The target is a DUF4352 domain-containing protein from Bacillaceae, with this sequence: MALKKYNSSNKEKKLTMEVHHFIKDNKVYIECIVTPDFQFNKGTTKKEGKGYLEVYNNGKKLDEFTSGAFILTNLPKGKNKIDIMLKYNDKSDYGLVKSFTVELD
The binder is a nanobody, numbered sequentially from its first residue, and the starting design reads: QVQLVESGGGLVQPGRSLRLSCAASGYPISNLLTAWYRQAPGKQRELVASIFNADDTDYADSVKGRFTISRDNGKNTVYLQMNSLKPEDTAVYYCNVGIKGYWGQGTQVTVSS
Every structure and every effect described here was computed, not measured: each effect rests on how a structure prediction model scored the interface.

The first round tried a single mutation, G98I, in CDR3. Gly98 of the binder made only slight contact with the target's Glu31. With G98I, the overall complex was predicted to be far more loosely bound, so the glycine stayed. The model no longer settled on a clear placement for the nanobody, so there were no new contacts to read. A likely reason is size: isoleucine puts a bulky, branched side chain where there had been none, and the loop may not have had room for it.

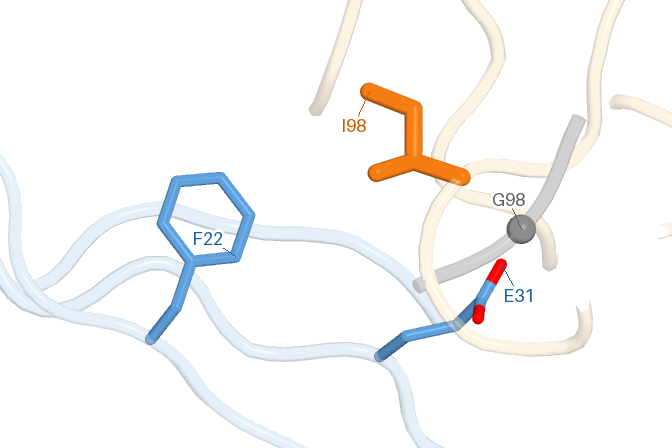
Close-up of G98I, with the old side chain in gray, the new one in orange and the target's Phe22 and Glu31 in blue. The close-ups each come from a single predicted structure, whose polar contacts are dashed; a bond that most other predictions lack is treated as absent in the text.

The next round combined three mutations: Y27W in CDR1, F52V in CDR2 and K100Y in CDR3. Tyr27 packed against the target's Ile33, Phe52 lay across Tyr29, Ala69, Phe70 and Ile71, and Lys100 rested on His20. If these three went ahead, the prediction was that the working design would remain by far the better binder. They were dropped. Again the model gave no trustworthy position from which to read contacts. Valine is much smaller than phenylalanine and has no aromatic ring, so it probably covered that four-residue patch poorly, but the round could not separate this from the other two changes.

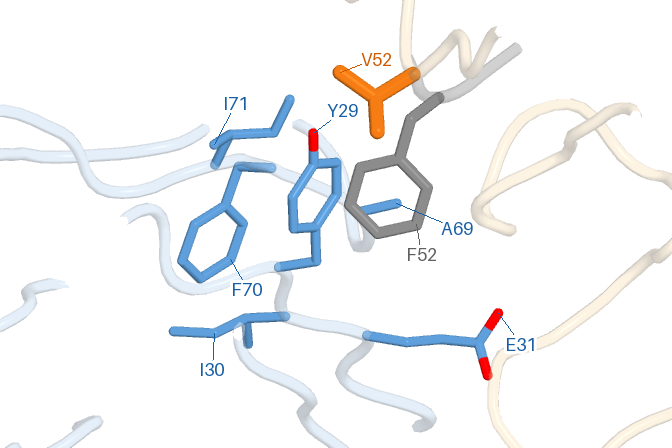
Close-up of F52V, with the target's Tyr29, Ile30, Glu31, Ala69, Phe70 and Ile71.

Two CDR1 mutations came next, L32G and T34S. Leu32 packed on the target's Glu31 and Ile33, while Thr34 had no lasting contact with the target. When L32G and T34S were applied, the hold on the target was predicted to strengthen greatly, and both were carried forward. This is worth a pause, because contact at position 32 itself shrank: Gly32 only grazed Glu31 and Ala69, and Ser34 still touched nothing steadily. Elsewhere, the binder's Tyr27 gained a hydrogen bond to Glu31. Perhaps removing the leucine side chain let the loop sit better, though the two mutations were not tested apart.

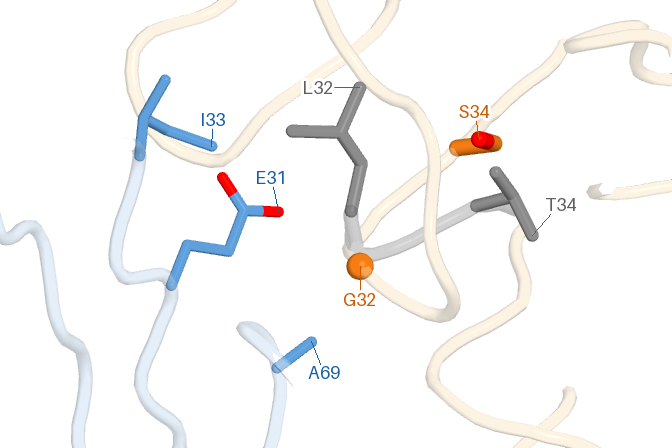
Close-up of L32G and T34S, with the target's Glu31, Ile33 and Ala69.

The following round paired L33Y in CDR1 with D56V in CDR2. Leu33 formed a hydrogen bond to the target's Glu31 through its backbone. Asp56 was busier, with a salt bridge to Lys24 and both a hydrogen bond to Tyr29 and packing against it. The variant with L33Y and D56V behaved, in the prediction, as a badly compromised binder, and the working design stood. Tyr33 kept only a light touch on Glu31, and Val56 only brushed Tyr29 and Ile71. Valine carries no charge, so it could not replace the salt bridge to Lys24. That loss probably mattered, but the change at 33 may have contributed too.

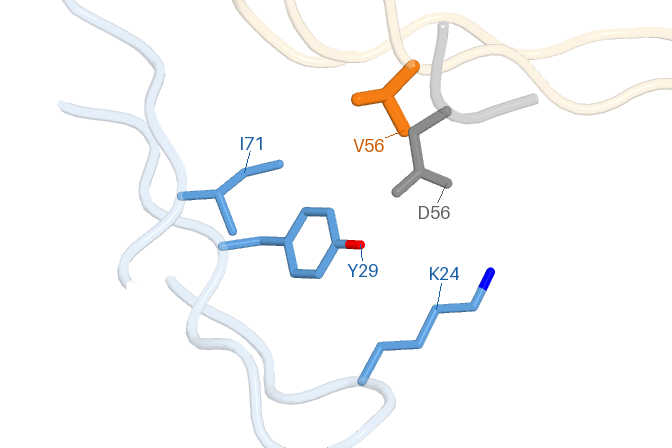
Close-up of D56V, with the target's Lys24, Tyr29 and Ile71.

A single CDR1 mutation followed, P28D. Pro28 packed on the target's Ile33. With P28D, the overall complex was predicted to be more tightly bound, by a clear margin, and Asp28 joined the working design. The new aspartate had no lasting contact with the target. Instead, Lys100, over in CDR3, now formed a salt bridge with the target's Glu18. Opposite charges suit each other there, but the contacts do not show how a change at position 28 would bring this about.

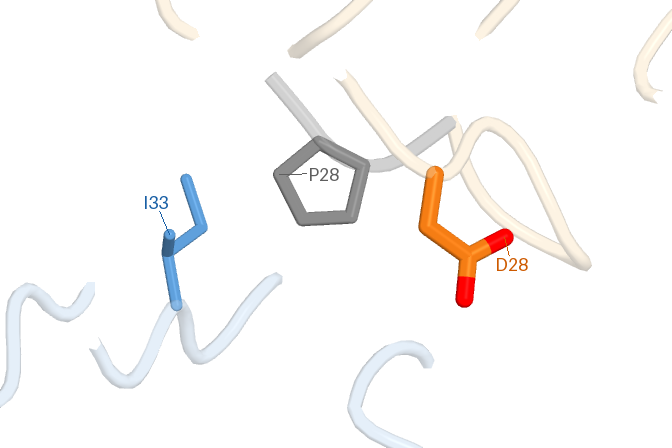
Close-up of P28D, with the target's Ile33.

Next came N31Y and G32A, neighbors in CDR1. In the working design, Asn31 lightly touched the target's Ser67 and Ala69, and Gly32 did the same with Glu31 and Ala69. If N31Y and G32A went ahead, the working design was expected to be much the better binder, so neither was kept. Yet Tyr31 and Ala32 made the same light contacts as the residues they replaced. The contacts therefore do not explain the drop, and the round does not say which mutation was responsible.

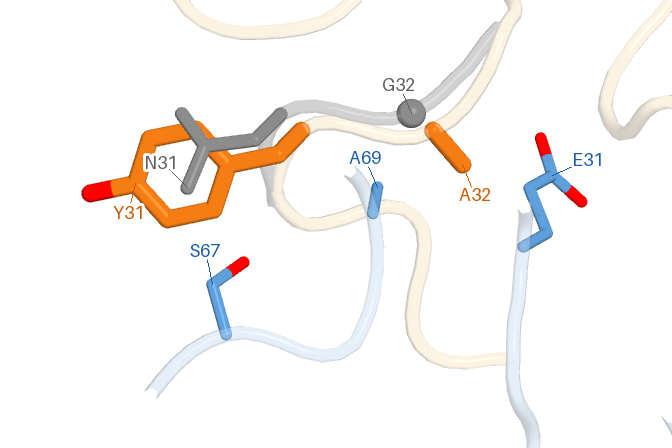
Close-up of N31Y and G32A, with the target's Glu31, Ser67 and Ala69.

The next pair was L33M in CDR1 and F52W in CDR2. Leu33 packed on the target's Phe22 and held Glu31 by a backbone hydrogen bond, while Phe52 covered Tyr29, Ala69, Phe70 and Ile71. When L33M and F52W were applied, the grip on the target was predicted to weaken severely, and the working design was left alone. Met33 kept the backbone bond but not the packing on Phe22. Trp52 kept all of its predecessor's contacts and added Phe22, and Asn53 gained a backbone-to-backbone hydrogen bond with Ala69. Against that, Tyr27 lost both its hydrogen bond to Glu31 and its packing on Ile33, and Asp56 lost its salt bridge to Lys24. The larger tryptophan may have shifted the binder enough to cost these contacts, though methionine could have played a part.

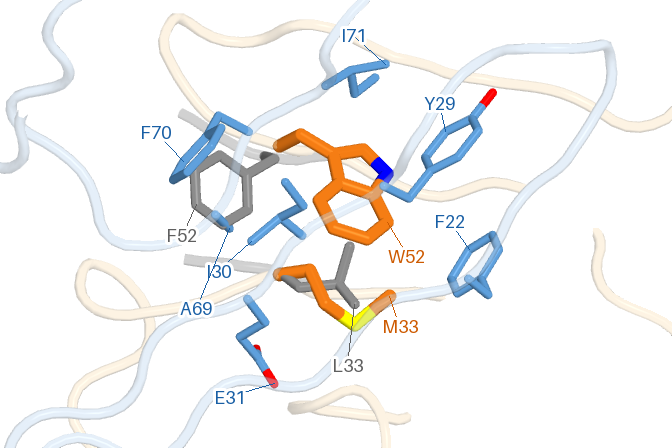
Close-up of F52W and L33M, with the old binder laid onto the new pose and the target's Phe22, Tyr29, Ile30, Glu31, Ala69, Phe70 and Ile71.

Three mutations were then made together: Y27W and N31K in CDR1, and T57V in CDR2. Tyr27 packed on the target's Ile33 and had a hydrogen bond to Glu31, Asn31 grazed Ser67 and Ala69, and Thr57 had no steady contact. The variant with Y27W, N31K and T57V behaved as a clearly improved binder in the prediction, and all three were carried forward. Trp27 still packed on Ile33 but gave up the hydrogen bond. Lys31 touched the same two residues as lightly as before, and Val57 touched nothing steadily. The binder's Asn53 now packed on Ala69 and formed a side-chain hydrogen bond to its backbone. Tryptophan's broad, greasy ring system suits an isoleucine, which may have helped, but the gain belongs to the set.

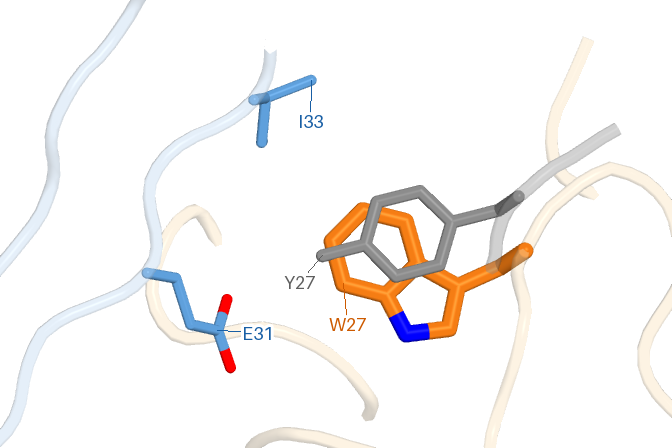
Close-up of Y27W, with the target's Glu31 and Ile33.

The next set was F52W and D58T in CDR2 with I99L in CDR3. Phe52 sat on its usual patch of Tyr29, Ala69, Phe70 and Ile71. Asp58 formed a salt bridge with the target's Lys24. Ile99 packed on His20, His21, Phe22, Ile30 and Glu31, with a backbone hydrogen bond to Glu31. With F52W, D58T and I99L, the overall complex was predicted to be more loosely bound, a plain loss though not among the largest, and the working design stayed. Trp52 reached further, adding Phe22 and Glu31, and Lys100 gained packing on Glu18 and the target's Ile33. Leu99 lost only its contact with Ile30. Thr58, however, had just a hydrogen bond to Lys24, and Asn53 lost its hold on Ala69. An uncharged threonine cannot form a salt bridge, which may be part of the cost.

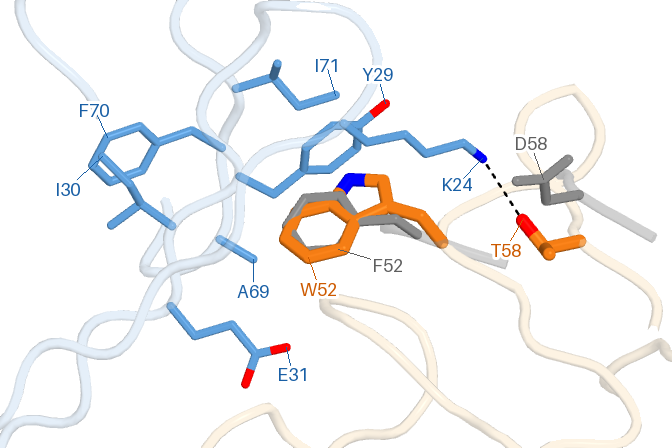
Close-up of F52W and D58T, with the target's Lys24, Tyr29, Ile30, Glu31, Ala69, Phe70 and Ile71.

A single mutation, G32K, returned to the CDR1 glycine, which lay lightly against the target's Glu31 and Ala69. If G32K went ahead, the working design was predicted to be by far the better binder, and the glycine was retained. Lysine might look attractive beside an acidic glutamate, yet the model found no dependable placement. A plausible reading is that the long side chain did not fit, whatever its charge offered.

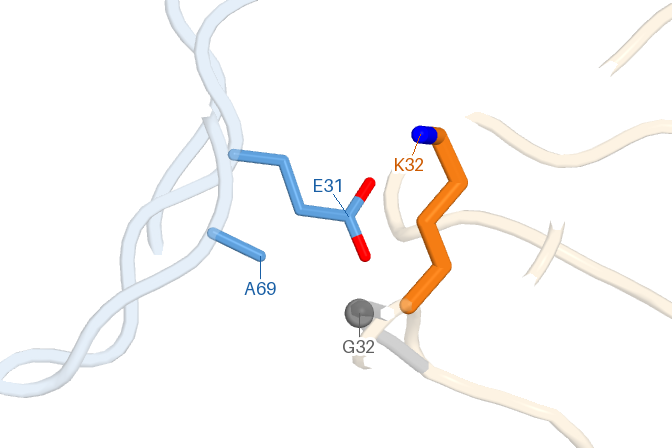
Close-up of G32K, with the target's Glu31 and Ala69.

Then came D56L and D58E in CDR2 with G98F in CDR3. Asp56 and Asp58 both formed salt bridges with the target's Lys24, Asp56 also bonded to and packed on Tyr29, and Gly98 lightly touched Glu31. When D56L, D58E and G98F were applied, the hold on the target was predicted to weaken drastically, and none was kept. No reliable pose emerged. Leucine removed a negative charge facing Lys24, while glutamate kept one on a longer side chain. The lost charge and the bulky phenylalanine are both suspects, and the round cannot choose between them.

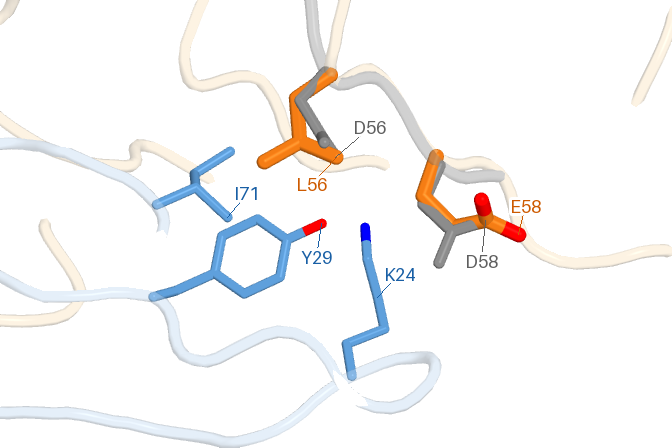
Close-up of D56L and D58E, with the variant laid onto the earlier design's pose and the target's Lys24, Tyr29 and Ile71.

D56K and G98P were tried next, at two positions already described: Asp56 with its links to the target's Lys24 and Tyr29, and Gly98 beside Glu31. The variant with D56K and G98P behaved as a severely compromised binder in the prediction, and the working design was unchanged. The nanobody had no well-defined position on the target. Lysine at 56 would turn an attraction to Lys24 into a repulsion between like charges, a likely contributor, although proline's rigidity in CDR3 may have done harm as well.

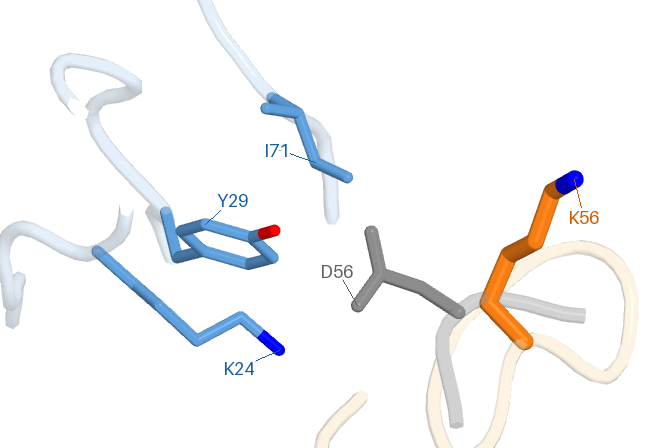
Close-up of D56K, with the variant laid onto the earlier design's pose and the target's Lys24, Tyr29 and Ile71.

Another round changed all three loops: L33I, D58N and K100G. Leu33 supplied its backbone hydrogen bond to the target's Glu31, Asp58 its salt bridge to Lys24, and Lys100 a salt bridge to Glu18 along with packing on His20. With L33I, D58N and K100G, the overall complex was predicted to be far more loosely bound, and all three were set aside. The binder's new Ile33 kept the backbone bond and packed on Tyr29 and Ala69, and Ile99 also reached Tyr29. But Asn58 merely packed on Lys24, Gly100 scarcely met His20, Asp56 lost its salt bridge, and Asn53 let go of Ala69. The likeliest reason is the loss of charge pairing with both Lys24 and Glu18.

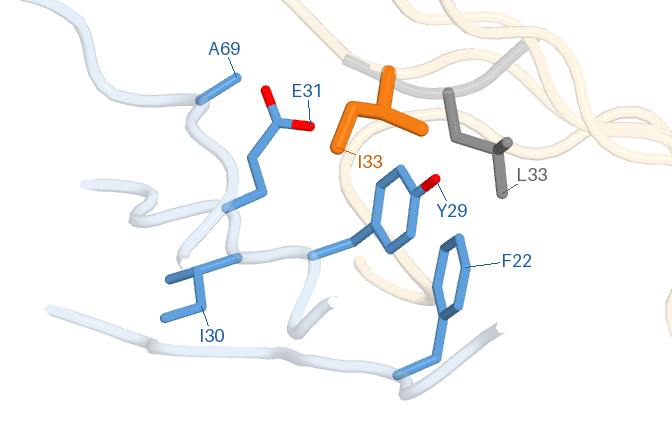
Close-up of L33I, with the target's Phe22, Tyr29, Ile30, Glu31 and Ala69.

D56N and K100H made a subtler test of charge. Asp56 held the target's Lys24 and Tyr29, and Lys100 held Glu18 and His20. If D56N and K100H went ahead, the working design was again expected to be much the better binder, so it was kept. Asn56 only skimmed Tyr29 and Ile71, and His100 packed on His20 without the salt bridge to Glu18. Asparagine is nearly the same size as aspartate, so the missing charge is the natural suspect at 56, though the two mutations were not separated.

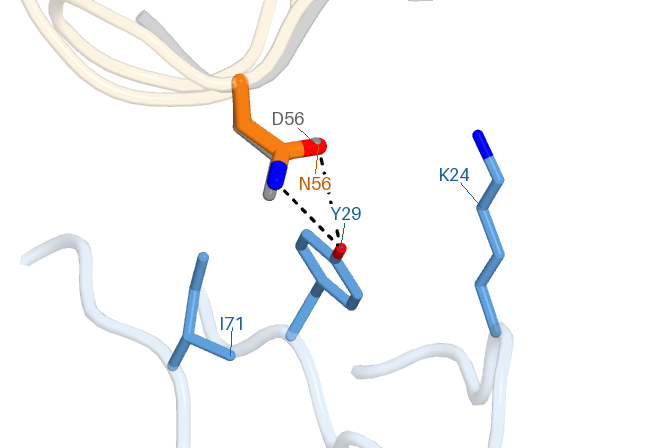
Close-up of D56N, with the target's Lys24, Tyr29 and Ile71.

G32S was tested alone, at the glycine grazing the target's Glu31 and Ala69. When G32S was applied, contact with the target was predicted to weaken greatly, and Gly32 remained. The model could not place the binder with confidence. Serine is small and uncharged, so neither great length nor charge is needed to cause trouble here; this spot may simply not tolerate a side chain.

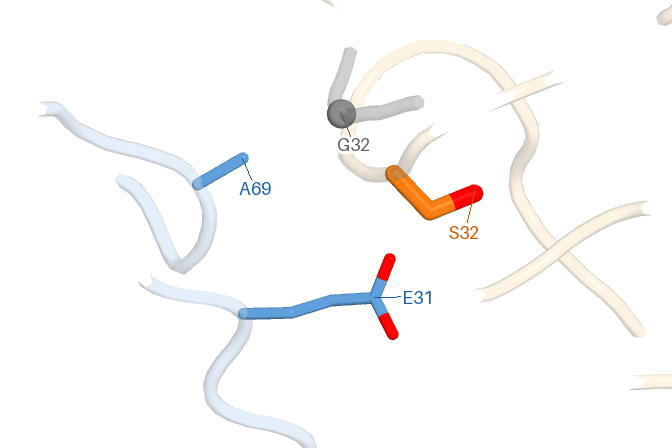
Close-up of G32S, with the target's Glu31 and Ala69.

G32R, F52E and G98V were combined next. Gly32 and Gly98 each made slight contact with the target's Glu31, and Phe52 covered Tyr29, Ala69, Phe70 and Ile71. The variant with G32R, F52E and G98V behaved as a gravely compromised binder in the prediction, and it was rejected. No clear pose was left to inspect. Placing a charged glutamate against a largely greasy patch was probably unfavorable, but two glycines were lost at the same time.

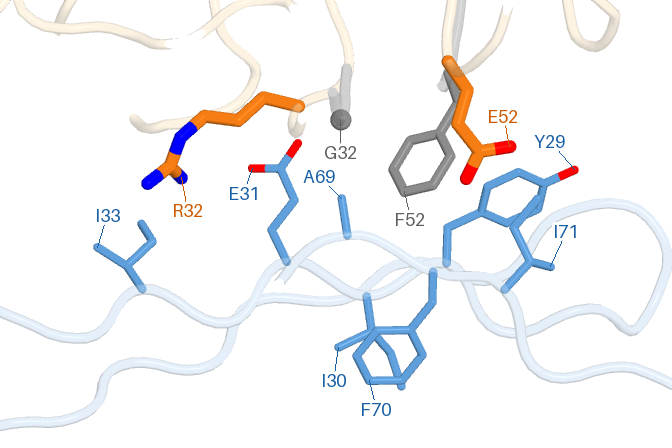
Close-up of F52E and G32R, with the variant laid onto the earlier design's pose and the target's Tyr29, Ile30, Glu31, Ile33, Ala69, Phe70 and Ile71.

That was the last round. The best design overall was the one carrying L32G, T34S, P28D, Y27W, N31K and T57V, predicted to bind far better than the starting nanobody: QVQLVESGGGLVQPGRSLRLSCAASGWDISKGLSAWYRQAPGKQRELVASIFNADDVDYADSVKGRFTISRDNGKNTVYLQMNSLKPEDTAVYYCNVGIKGYWGQGTQVTVSS

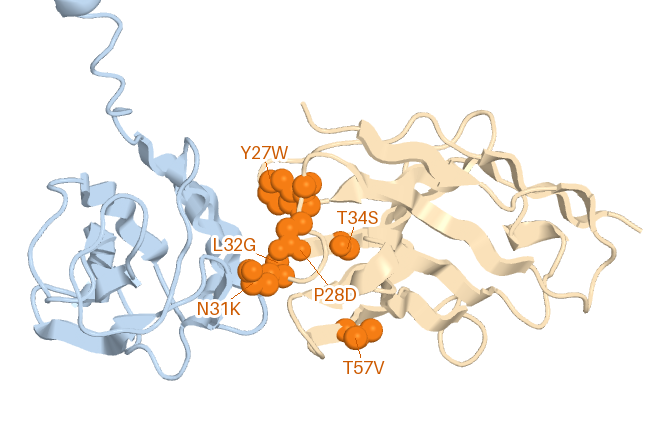
The whole final complex, with the target in pale blue, the binder in pale orange and the side chains that differ from the start as orange spheres.

What, then, does this target want from a binder? The predictions favor negative charge in CDR2 facing the target's Lys24. Aspartate at 56 and 58 supplied it, and every set that replaced either one lost ground, even when glutamate kept the charge at 58. They favor a positive lysine at 100, where it can pair with Glu18 and rest on His20. They favor phenylalanine at 52 for the patch of Tyr29, Ala69, Phe70 and Ile71; valine, glutamate and tryptophan all appeared in losing sets, so more contact there was not enough.

Greasy side chains also suit Leu33 and Ile99, whose backbones both bond to Glu31, but their substitutes were tested only in company, so the exact preference is uncertain. Tryptophan at 27 packs well on the target's Ile33, though it appeared in one losing set as well as a winning one. Asn53 is worth keeping for its bond to the backbone of Ala69.

The clearest warning concerns the glycines. Single mutations at 32, to lysine or serine, and at 98, to isoleucine, were each predicted to be very costly, and the combined changes at both positions agreed. The predictions favor leaving these two spots bare, and judging a mutation by what it does to the whole interface, not only by the contacts it adds.